# Substitutions in a minibinder against a Methylobacterium cytochrome P460 protein

The target is a cytochrome P460 domain-containing protein from Methylobacterium, and the sequence used here may represent one domain of it. The binding site combines a short helical stretch, nearby strands and their adjoining loops.

Target sequence: MLAQQVRSANVAETPRASVGLVDVAGTMRLPLDYRAAYQFLGTWAVASDTVPGSKEMHTVYVSPGAIDEYRANGRFKNGTVLVKEVFNAESEDMTTGRVSRAAGLAGWFMMVKDDRGSYPGNPLWGDGWGWAWFDKGSPDKTKTLDYRQECLGCHTPAQATDWLYVKGYPVLAR

Starting minibinder, 69 residues: GIDYDDVRELTDGDPEAIRLFERLLGLSEEYAFLFLSQRRAARRKGIDISARRFLRVLIEYAERQQAAQ

Predicted complex (target, then binder):
Amino acid sequence: MLAQQVRSANVAETPRASVGLVDVAGTMRLPLDYRAAYQFLGTWAVASDTVPGSKEMHTVYVSPGAIDEYRANGRFKNGTVLVKEVFNAESEDMTTGRVSRAAGLAGWFMMVKDDRGSYPGNPLWGDGWGWAWFDKGSPDKTKTLDYRQECLGCHTPAQATDWLYVKGYPVLAR
Amino acid sequence: GIDYDDVRELTDGDPEAIRLFERLLGLSEEYAFLFLSQRRAARRKGIDISARRFLRVLIEYAERQQAAQ
């Protein structure tokens, strides 16, 4: 009998959220069921520089149980997955005032917690995370080639909070 | 070295953004290169990042890192 069959019979714990999303080489793919299976973590409205309103709306989801884990421990545990939807935004006047709403999807950012150095030499993994961007038409194949060049510019100011802008996620407090 | 043609391109030729970049470069060569690489990556992905705001955030962060010494 293969060890895999024995392991299936002996599994005592729920697999980590990243299981099935990351292969042995560290290649990531988007969890397509994230809207149904993940927790909504928060939202960001990115202001336009030229007109009233937002130019982008971002929505962030996190793998199940992660909010409670963060509230209890002050950090996400190994294997936690975050997915950020990046929408273009449209703004218009409505009865509530000037509103901006999500419009066309541009793609997704994905981060996978890895505090074990599991993929040494892989340019998408480092600083305790895997980092991937997916165009909306290519959820199976990331365009990210090197996280240091493509992601750290934006995330370096958040080093003190584990490379995440947790100020945008009030549900993580307490 | 810094390729000045890249700086002009990646700041959209905006004189204020160029001035902010030069200030950032004086504070941290590392963060200045991160700005350039991130702007290049954002263009490849079709994501619009404000050069002035990005540079101001990095400058403020670099200054805080120095003050914490």
């Amino acid at each position: 009998m293969l060890a895999q069959q024995v392991r299936s019979a002996n599994v005592a714990e729920t697999p980590r959220a990243s299981v099935g999303l990351v292969d042995v080489a560290g290649t990531m793919r988007l969890p397509l069921d994230y809207r149904a299976a993940y927790q909504f973590l928060g939202t960001w409205a990115v202001a336009s520089d030229t007109v009233p309103g937002s130019k982008e709306m971002h929505t962030v989801y996190v793998s199940p149980g992660a909010i409670d884990e963060y509230r209890a421990n002050g950090r996400f545990k190994n294997g936690t997955v975050l997915v950020k939807e990046v929408f273009n935004a449209e703004s218009e006047d409505m009865t509530t005032g000037r509103v901006s709403r999500a419009a066309g999807l541009a793609g997704w950012f994905m981060m996978v917690k890895d505090d074990r150095g599991s993929y040494p030499g892989n340019p998408l993994w480092g600083d305790g995370w895997g980092w991937a961007w997916f165009d909306k038409g290519s959820p199976d194949k990331t365009k990210t080639l090197d996280y240091r060049q493509e992601c750290l510019g934006c995330h370096t100011p958040a080093q003190a909070t584990d490379w995440l802008y947790v100020k945008g996620y009030p549900v993580l407090a307490r | 070295g810094i390729d000045y043609d890249d700086v002009r391109e990646l700041t959209d030729g905006d004189p204020e953004a160029i001035r902010l970049f030069e200030r950032l470069l004086g504070l941290s060569e590392e963060y200045a290169f991160l700005f350039l690489s991130q702007r290049r990556a954002a263009r490849r992905k079709g994501i619009d990042i404000s050069a002035r705001r990005f540079l101001r955030v990095l400058i403020e962060y670099a200054e805080r890192q120095q003050a914490a010494q």

The binder's third and fourth helices lie against the target's Gln149 to Pro157 segment, while the loop between them reaches target Trp133 and Lys55. Each design makes one substitution in the parent sequence, meaning the best design so far, and is compared with it. All structures and effects described here are model predictions, and none has been checked by experiment.

## Design 1: Ile59→Val

Binder Ile59, in the fourth helix, has no lasting contact with the target. Shortening it to valine is predicted to be harmless, with no real gain. Valine makes no regular contact either, which probably explains the result, and the parent sequence keeps isoleucine.

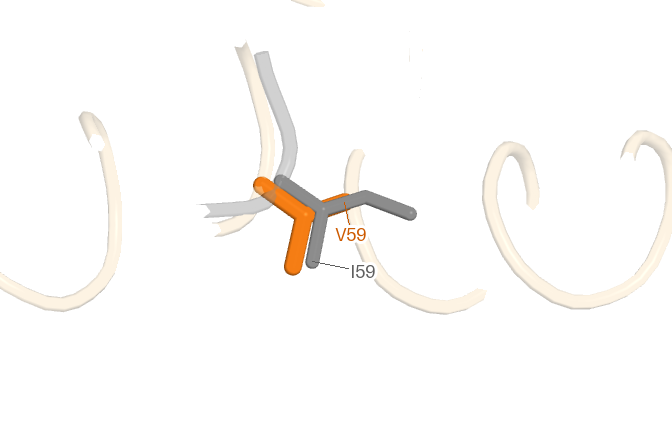
Ile59→Val is shown with the old side chain gray and the new one orange; target residues, blue in close-ups, are too distant to be drawn here. These views use one predicted model apiece and draw its polar contacts as dashes; some don't hold up in repeat predictions, and the text doesn't count them.

## Design 2: Ile47→His

In the binder's loop, Ile47 rests against target Trp133. Histidine here is predicted to be very harmful, and the binder can no longer be placed reliably on the target. There are no trustworthy new contacts to interpret, but a polar ring may be a poor replacement for a branched hydrocarbon beside tryptophan. Ile47 stays.

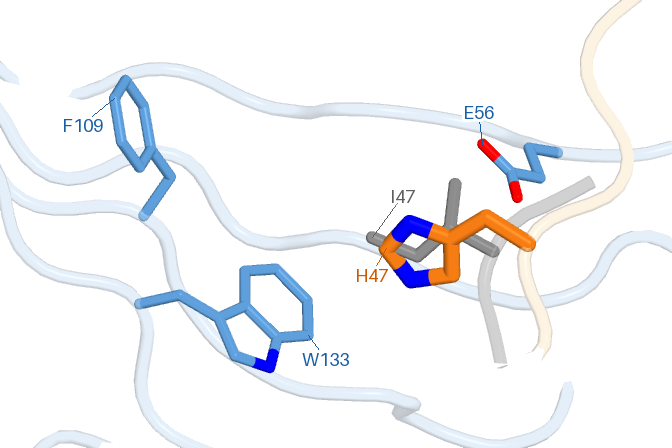
Ile47→His is shown with target Glu56, Phe109 and Trp133.

## Design 3: Gln38→Thr

From the binder's third helix, Gln38 hydrogen-bonds to the target backbone at Glu150, Cys151, Gly153 and Cys154, and lies against all of these but Glu150. The change to threonine is predicted to be helpful.

Thr38 still touches target Gly153 and bonds to its backbone, and it adds a bond between its own backbone and that of target Gln149. Binder Leu34 also comes to touch Gly153. A shorter polar side chain may let the helix settle closer in this setting. Thr38 enters the parent sequence.

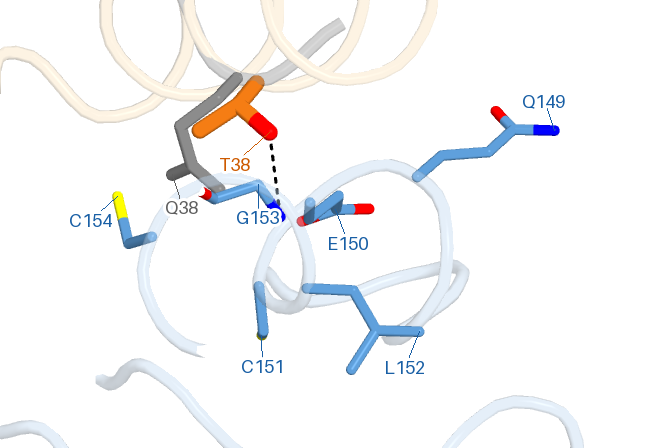
Gln38→Thr is shown beside the target segment from Gln149 to Cys154.

## Design 4: Asp48→Trp

Binder loop residue Asp48 touches target Lys55 and forms a salt bridge with it. Replacing it with tryptophan is predicted to be helpful.

The large ring spreads across target Val46, Asp49 and Lys55. Binder Arg53 gains a hydrogen bond to the backbone of target Ala47, while binder Thr38 loses its bond to target Gly153. Broader packing, perhaps aided by removing a negative charge near Asp49, seems to outweigh the lost salt bridge in this parent sequence. Trp48 is carried forward.

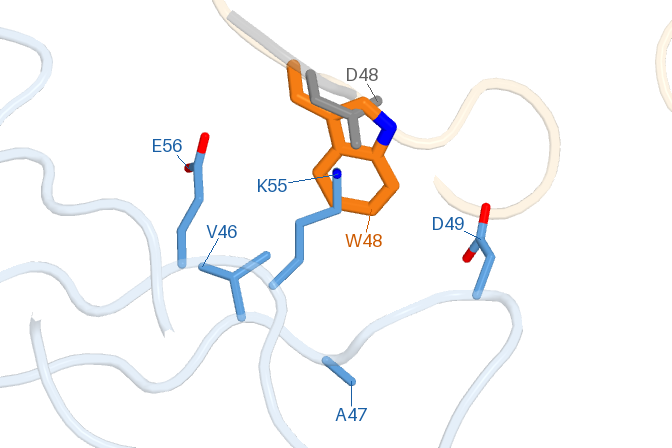
Asp48→Trp is shown among target Val46, Ala47, Asp49, Lys55 and Glu56.

## Design 5: Thr38→Gln

Binder Thr38 now holds only its backbone hydrogen bond with target Gln149. Restoring glutamine alongside Trp48 is predicted to be harmful.

Glutamine recovers its original bonds to the target backbone, but binder Leu34 shifts from target Gly153 to Leu152, and binder Lys45 loses touch with target Lys143. The longer side chain may seat the helix less favorably here, so extra hydrogen bonds need not mean a better design. Thr38 remains.

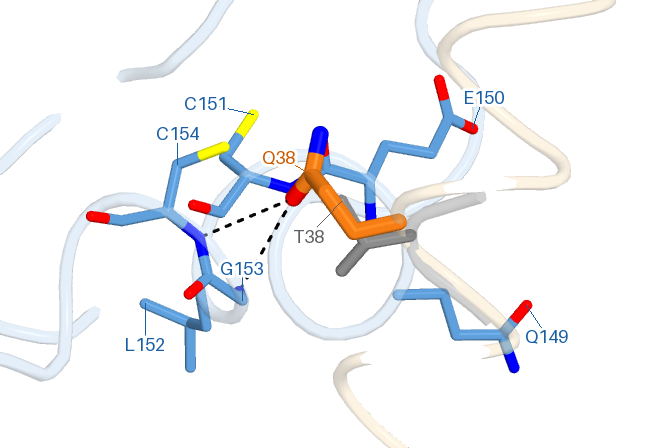
Thr38→Gln is shown with target residues Gln149 through Cys154.

## Design 6: Leu58→Pro

Leu58, in the binder's fourth helix, only grazes target Gly153 and Pro157. Proline at this position is predicted to be harmful.

It makes no persistent target contact. Binder Tyr31 gains contacts with target Gly153 and Pro157, but binder Arg44 loses its hold on target Lys143, Leu145 and Glu150. Proline lacks the backbone NH that a helix uses for hydrogen bonding, so a local distortion may spread across the interface. Leucine is retained.

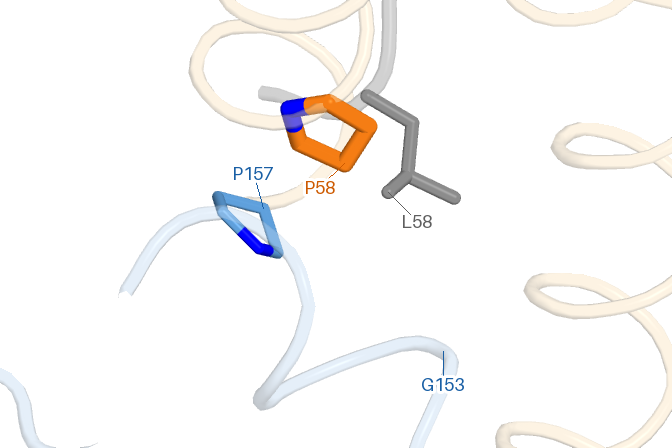
Leu58→Pro is shown near target Gly153 and Pro157.

## Design 7: Arg53→Asp

Binder Arg53, also in the fourth helix, forms a salt bridge with target Asp49 and a hydrogen bond to the backbone of target Ala47. Reversing its charge with aspartate is predicted to be severely harmful.

No dependable bound arrangement emerges. Aspartate is probably too short to reach the same partners, and its charge would be expected to repel Asp49. The parent sequence keeps Arg53.

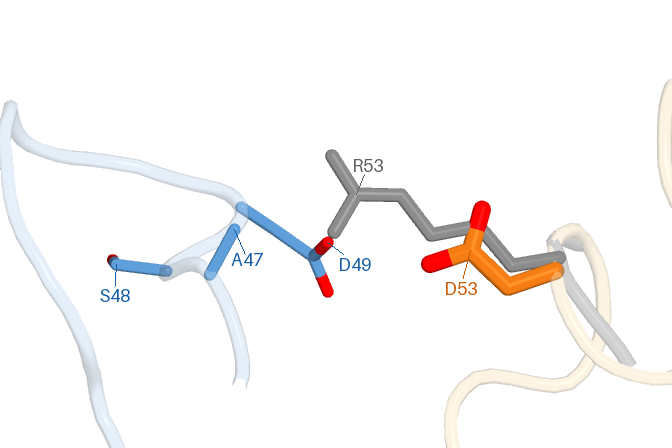
Arg53→Asp is shown with target Ala47, Ser48 and Asp49.

## Design 8: Ile47→Thr

In the current parent sequence, binder Ile47 nestles against target Phe109 and Trp133. Threonine, similarly branched but smaller and polar, is predicted to be very harmful.

Thr47 keeps no stable contact with the target. Binder Arg44 also loses its contacts with target Lys143 and Leu145, and binder Lys45 comes away from Lys143. Together with the histidine result, this suggests that the aromatic patch needs a sufficiently large nonpolar partner. Isoleucine stays.

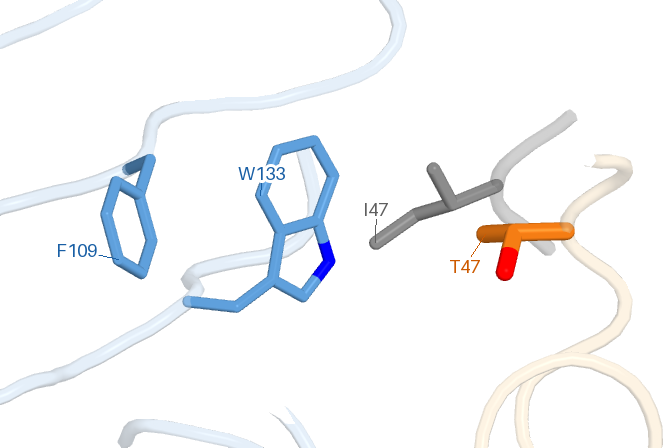
Ile47→Thr is shown beside target Phe109 and Trp133.

## Design 9: Lys45→Tyr

Near the end of the binder's third helix, Lys45 touches target Trp133 and Lys143 and pairs its charge with target Glu150. A tyrosine here is predicted to be helpful.

Tyr45 preserves that packing, extends it to target Phe109, and hydrogen-bonds to target Thr144 and Glu150. Binder Thr38 regains its bond to target Gly153, binder Arg44 adds a backbone bond to Lys143, and binder Trp48 reaches target Ser48. Tyrosine likely suits this mixed surface by offering a ring to the aromatic residues and a hydroxyl to the polar ones. It joins Thr38 and Trp48 in the parent sequence.

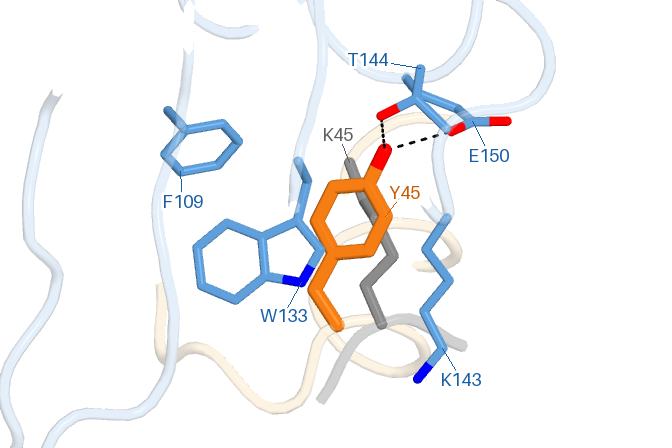
Lys45→Tyr is shown among target Phe109, Trp133, Lys143, Thr144 and Glu150.

## Design 10: Thr38→Gln

With Tyr45 present, binder Thr38 bonds to the target backbone at Gln149 and Gly153 and lies against the latter. Returning to glutamine is predicted to be harmless this time.

Its original backbone bonds reappear. Binder Leu34 leaves target Gly153, while binder Arg44 and Tyr45 gain packing against target Lys143 and Glu150, respectively. Tyrosine may steady the helix enough to accommodate either residue, a reminder that a substitution's effect depends on its surroundings. With nothing gained, Thr38 stays.

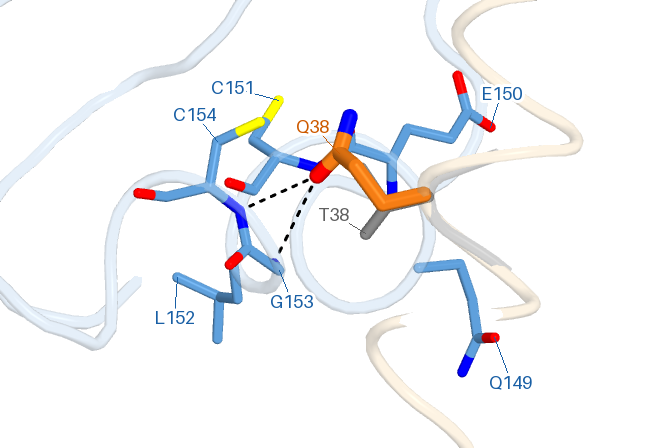
Thr38→Gln is shown along target Gln149 to Cys154.

## Design 11: Thr11→Val

Thr11, in the binder's first helix, makes no sustained target contact. Exchanging its hydroxyl for a methyl group to give valine is predicted to be neutral. Val11 also stays out of the interface, which presumably leaves it little influence, and it is not adopted.

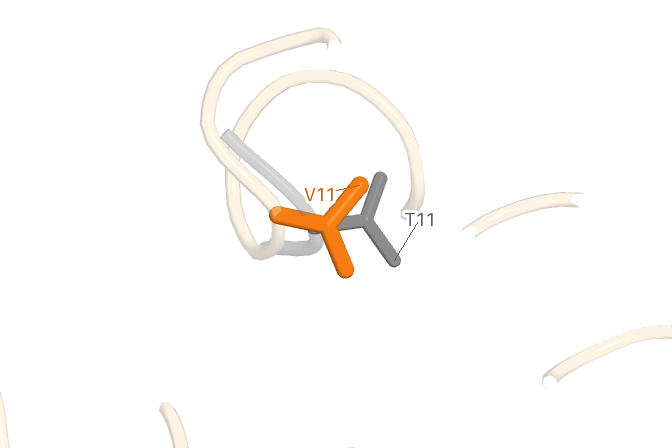
Thr11→Val is shown with no target residue near enough to draw.

## Design 12: Tyr45→Asn

Binder Tyr45 contacts target Phe109, Trp133 and Lys143 and hydrogen-bonds to target Thr144 and Glu150. Substituting asparagine is predicted to be harmful.

Asn45 touches only Trp133. Binder Arg44 loses its hydrogen bonds with Lys143 and binder Trp48 leaves target Ser48, although binder Val57 picks up target Pro157. Asparagine can form hydrogen bonds, but it apparently lacks the reach and surface to span this patch. Tyr45 is kept.

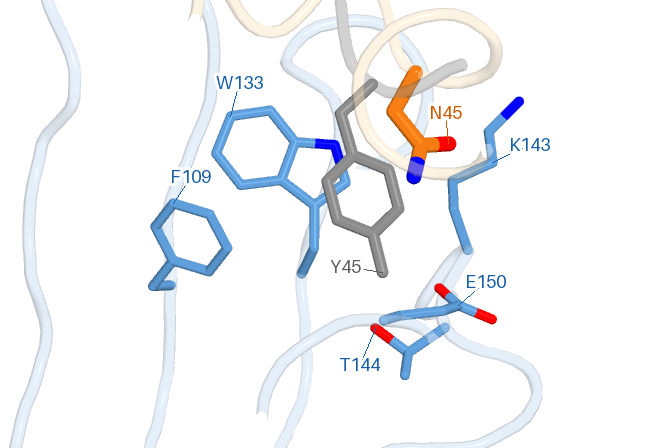
Tyr45→Asn is shown with target Phe109, Trp133, Lys143, Thr144 and Glu150.

## Design 13: Asp6→Glu

Binder Asp6, in the first helix, has no consistent partner on the target. Lengthening it to glutamate is predicted to be harmless but brings no advantage. Glu6 finds no partner either, though binder Val57 now touches target Pro157. Keeping the same charge outside the interface probably changes little, and Asp6 remains.

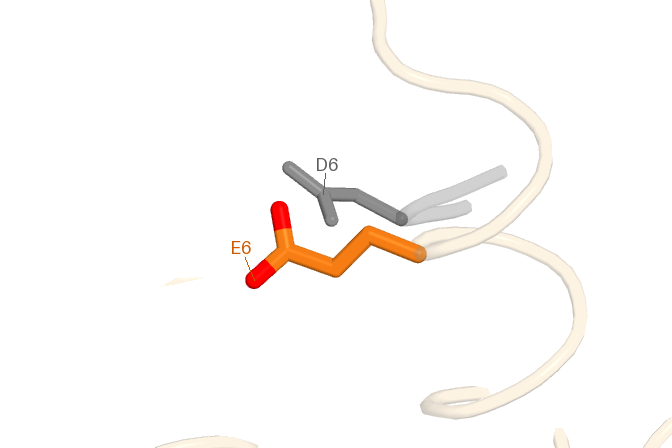
Asp6→Glu is shown without target residues, none being close enough.

## Design 14: Leu25→Asn

Leu25 belongs to the binder's second helix and does not regularly touch the target. The switch to polar asparagine is predicted to be neutral. Asn25 likewise forms no lasting contact, and the modelled interface seems to tolerate the change in polarity. The parent sequence is unchanged.

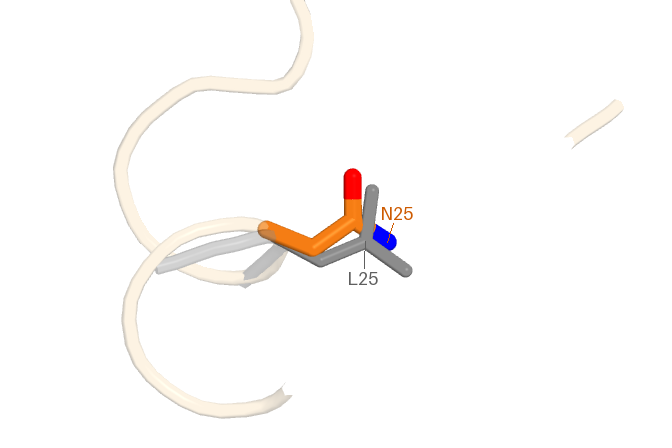
Leu25→Asn is shown with no target residue in drawing range.

## Design 15: Trp48→Asp

Binder Trp48 now covers target Val46, Ser48, Asp49 and Lys55, and its backbone bonds to target Glu56. Going back to aspartate is predicted to be harmless.

Asp48 forms a salt bridge and a backbone hydrogen bond with Lys55. Binder Thr38 gains contact with target Glu150, while binder Arg53 loses its bond to target Ala47. With Tyr45 in the binder, charge pairing and broad packing appear to be comparable solutions here. Trp48 stays, since the reversal offers no improvement.

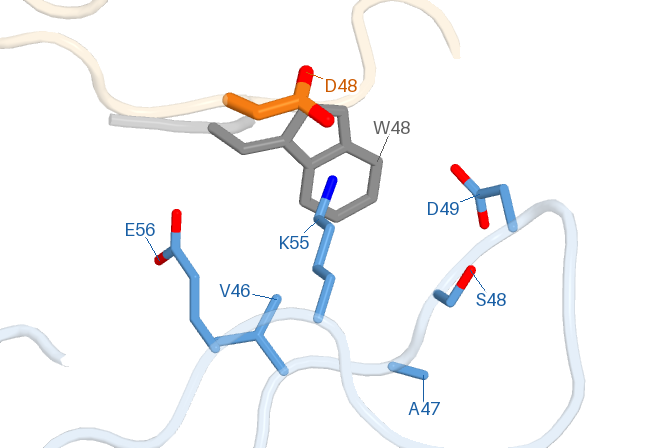
Trp48→Asp is shown among target Val46, Ala47, Ser48, Asp49, Lys55 and Glu56.

## Design 16: Leu34→Phe

Leu34, in the binder's third helix, leans on target Gly153. Enlarging it to phenylalanine is predicted to be neither helpful nor harmful.

The ring touches target Leu152, Gly153 and Thr156, but binder Thr38 loses its hydrogen bonds to target Gln149 and Gly153. The added packing and lost bonds may roughly cancel. Leucine is retained.

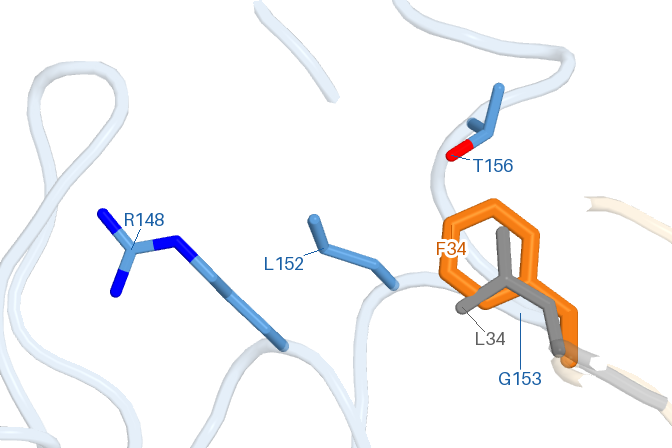
Leu34→Phe is shown with target Arg148, Leu152, Gly153 and Thr156.

## Design 17: Tyr61→Arg

Binder Tyr61, in the fourth helix, lies over target Thr156 and Pro157. Arginine in its place is predicted to be harmful.

Arg61 touches both residues and adds a bond to the backbone of Thr156, while binder Thr38 loses its bond to target Gly153. These contacts do not clearly explain the result, though a flat ring may fit against proline better than a flexible charged chain. Tyr61 stays.

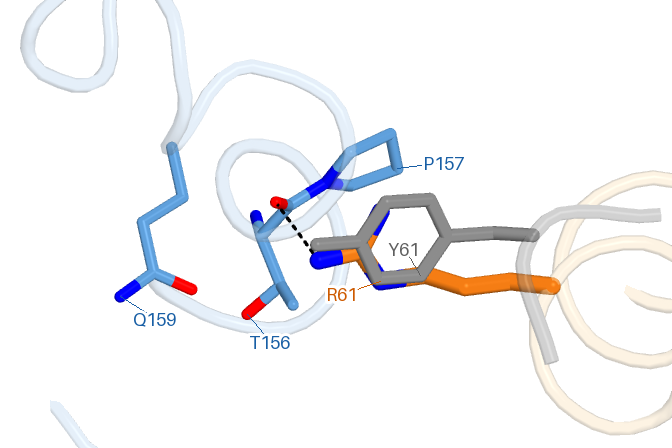
Tyr61→Arg is shown beside target Thr156, Pro157 and Gln159.

## The resulting design: Gln38→Thr/Lys45→Tyr/Asp48→Trp

The best design overall is Design 9. Together, its substitutions are predicted to be very helpful relative to the starting sequence, and its interface is modelled with confidence.

Final sequence: GIDYDDVRELTDGDPEAIRLFERLLGLSEEYAFLFLSTRRAARRYGIWISARRFLRVLIEYAERQQAAQ

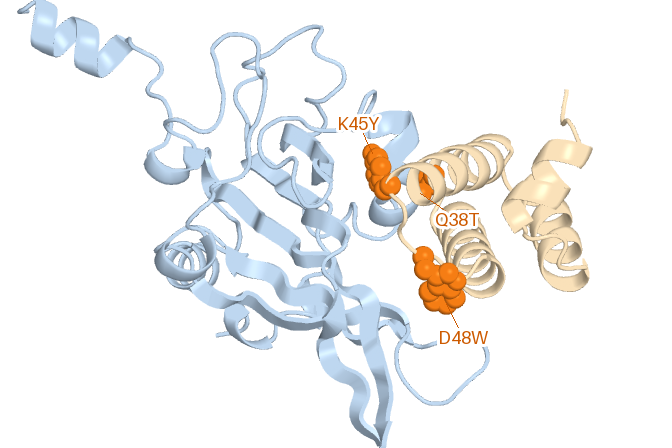
The final complex is shown with the target pale blue, the binder pale orange and the side chains that differ from the start as orange spheres.

## What this target wants from a binder

The predictions favor good coverage of target Phe109 and Trp133, with nonpolar isoleucine at binder position 47 and tyrosine at 45, where it also reaches target Thr144 and Glu150. They also favor a long, positive side chain at binder position 53, opposite target Asp49.

Around these anchors, binder Arg44 engages target Lys143, Leu145 and Glu150, and binder Ser37 bonds to the backbone of target Gln149. The binder's aromatic and aliphatic Tyr31, Leu34, Phe54, Leu58 and Tyr61 cover the target from Gly153 to Pro157. Of these supporting positions, only 34, 58 and 61 are probed by substitution.

Some binder positions allow a choice. Thr38 and Trp48 are favored when introduced, but with Tyr45 present, either can revert individually at little predicted cost. Position 34 accepts leucine or phenylalanine, and the substitutions outside the interface make little difference.

The predictions argue against histidine or threonine at binder position 47, a negative charge at 53, a short polar residue at 45, proline within the helix at 58, and arginine in place of the aromatic ring at 61.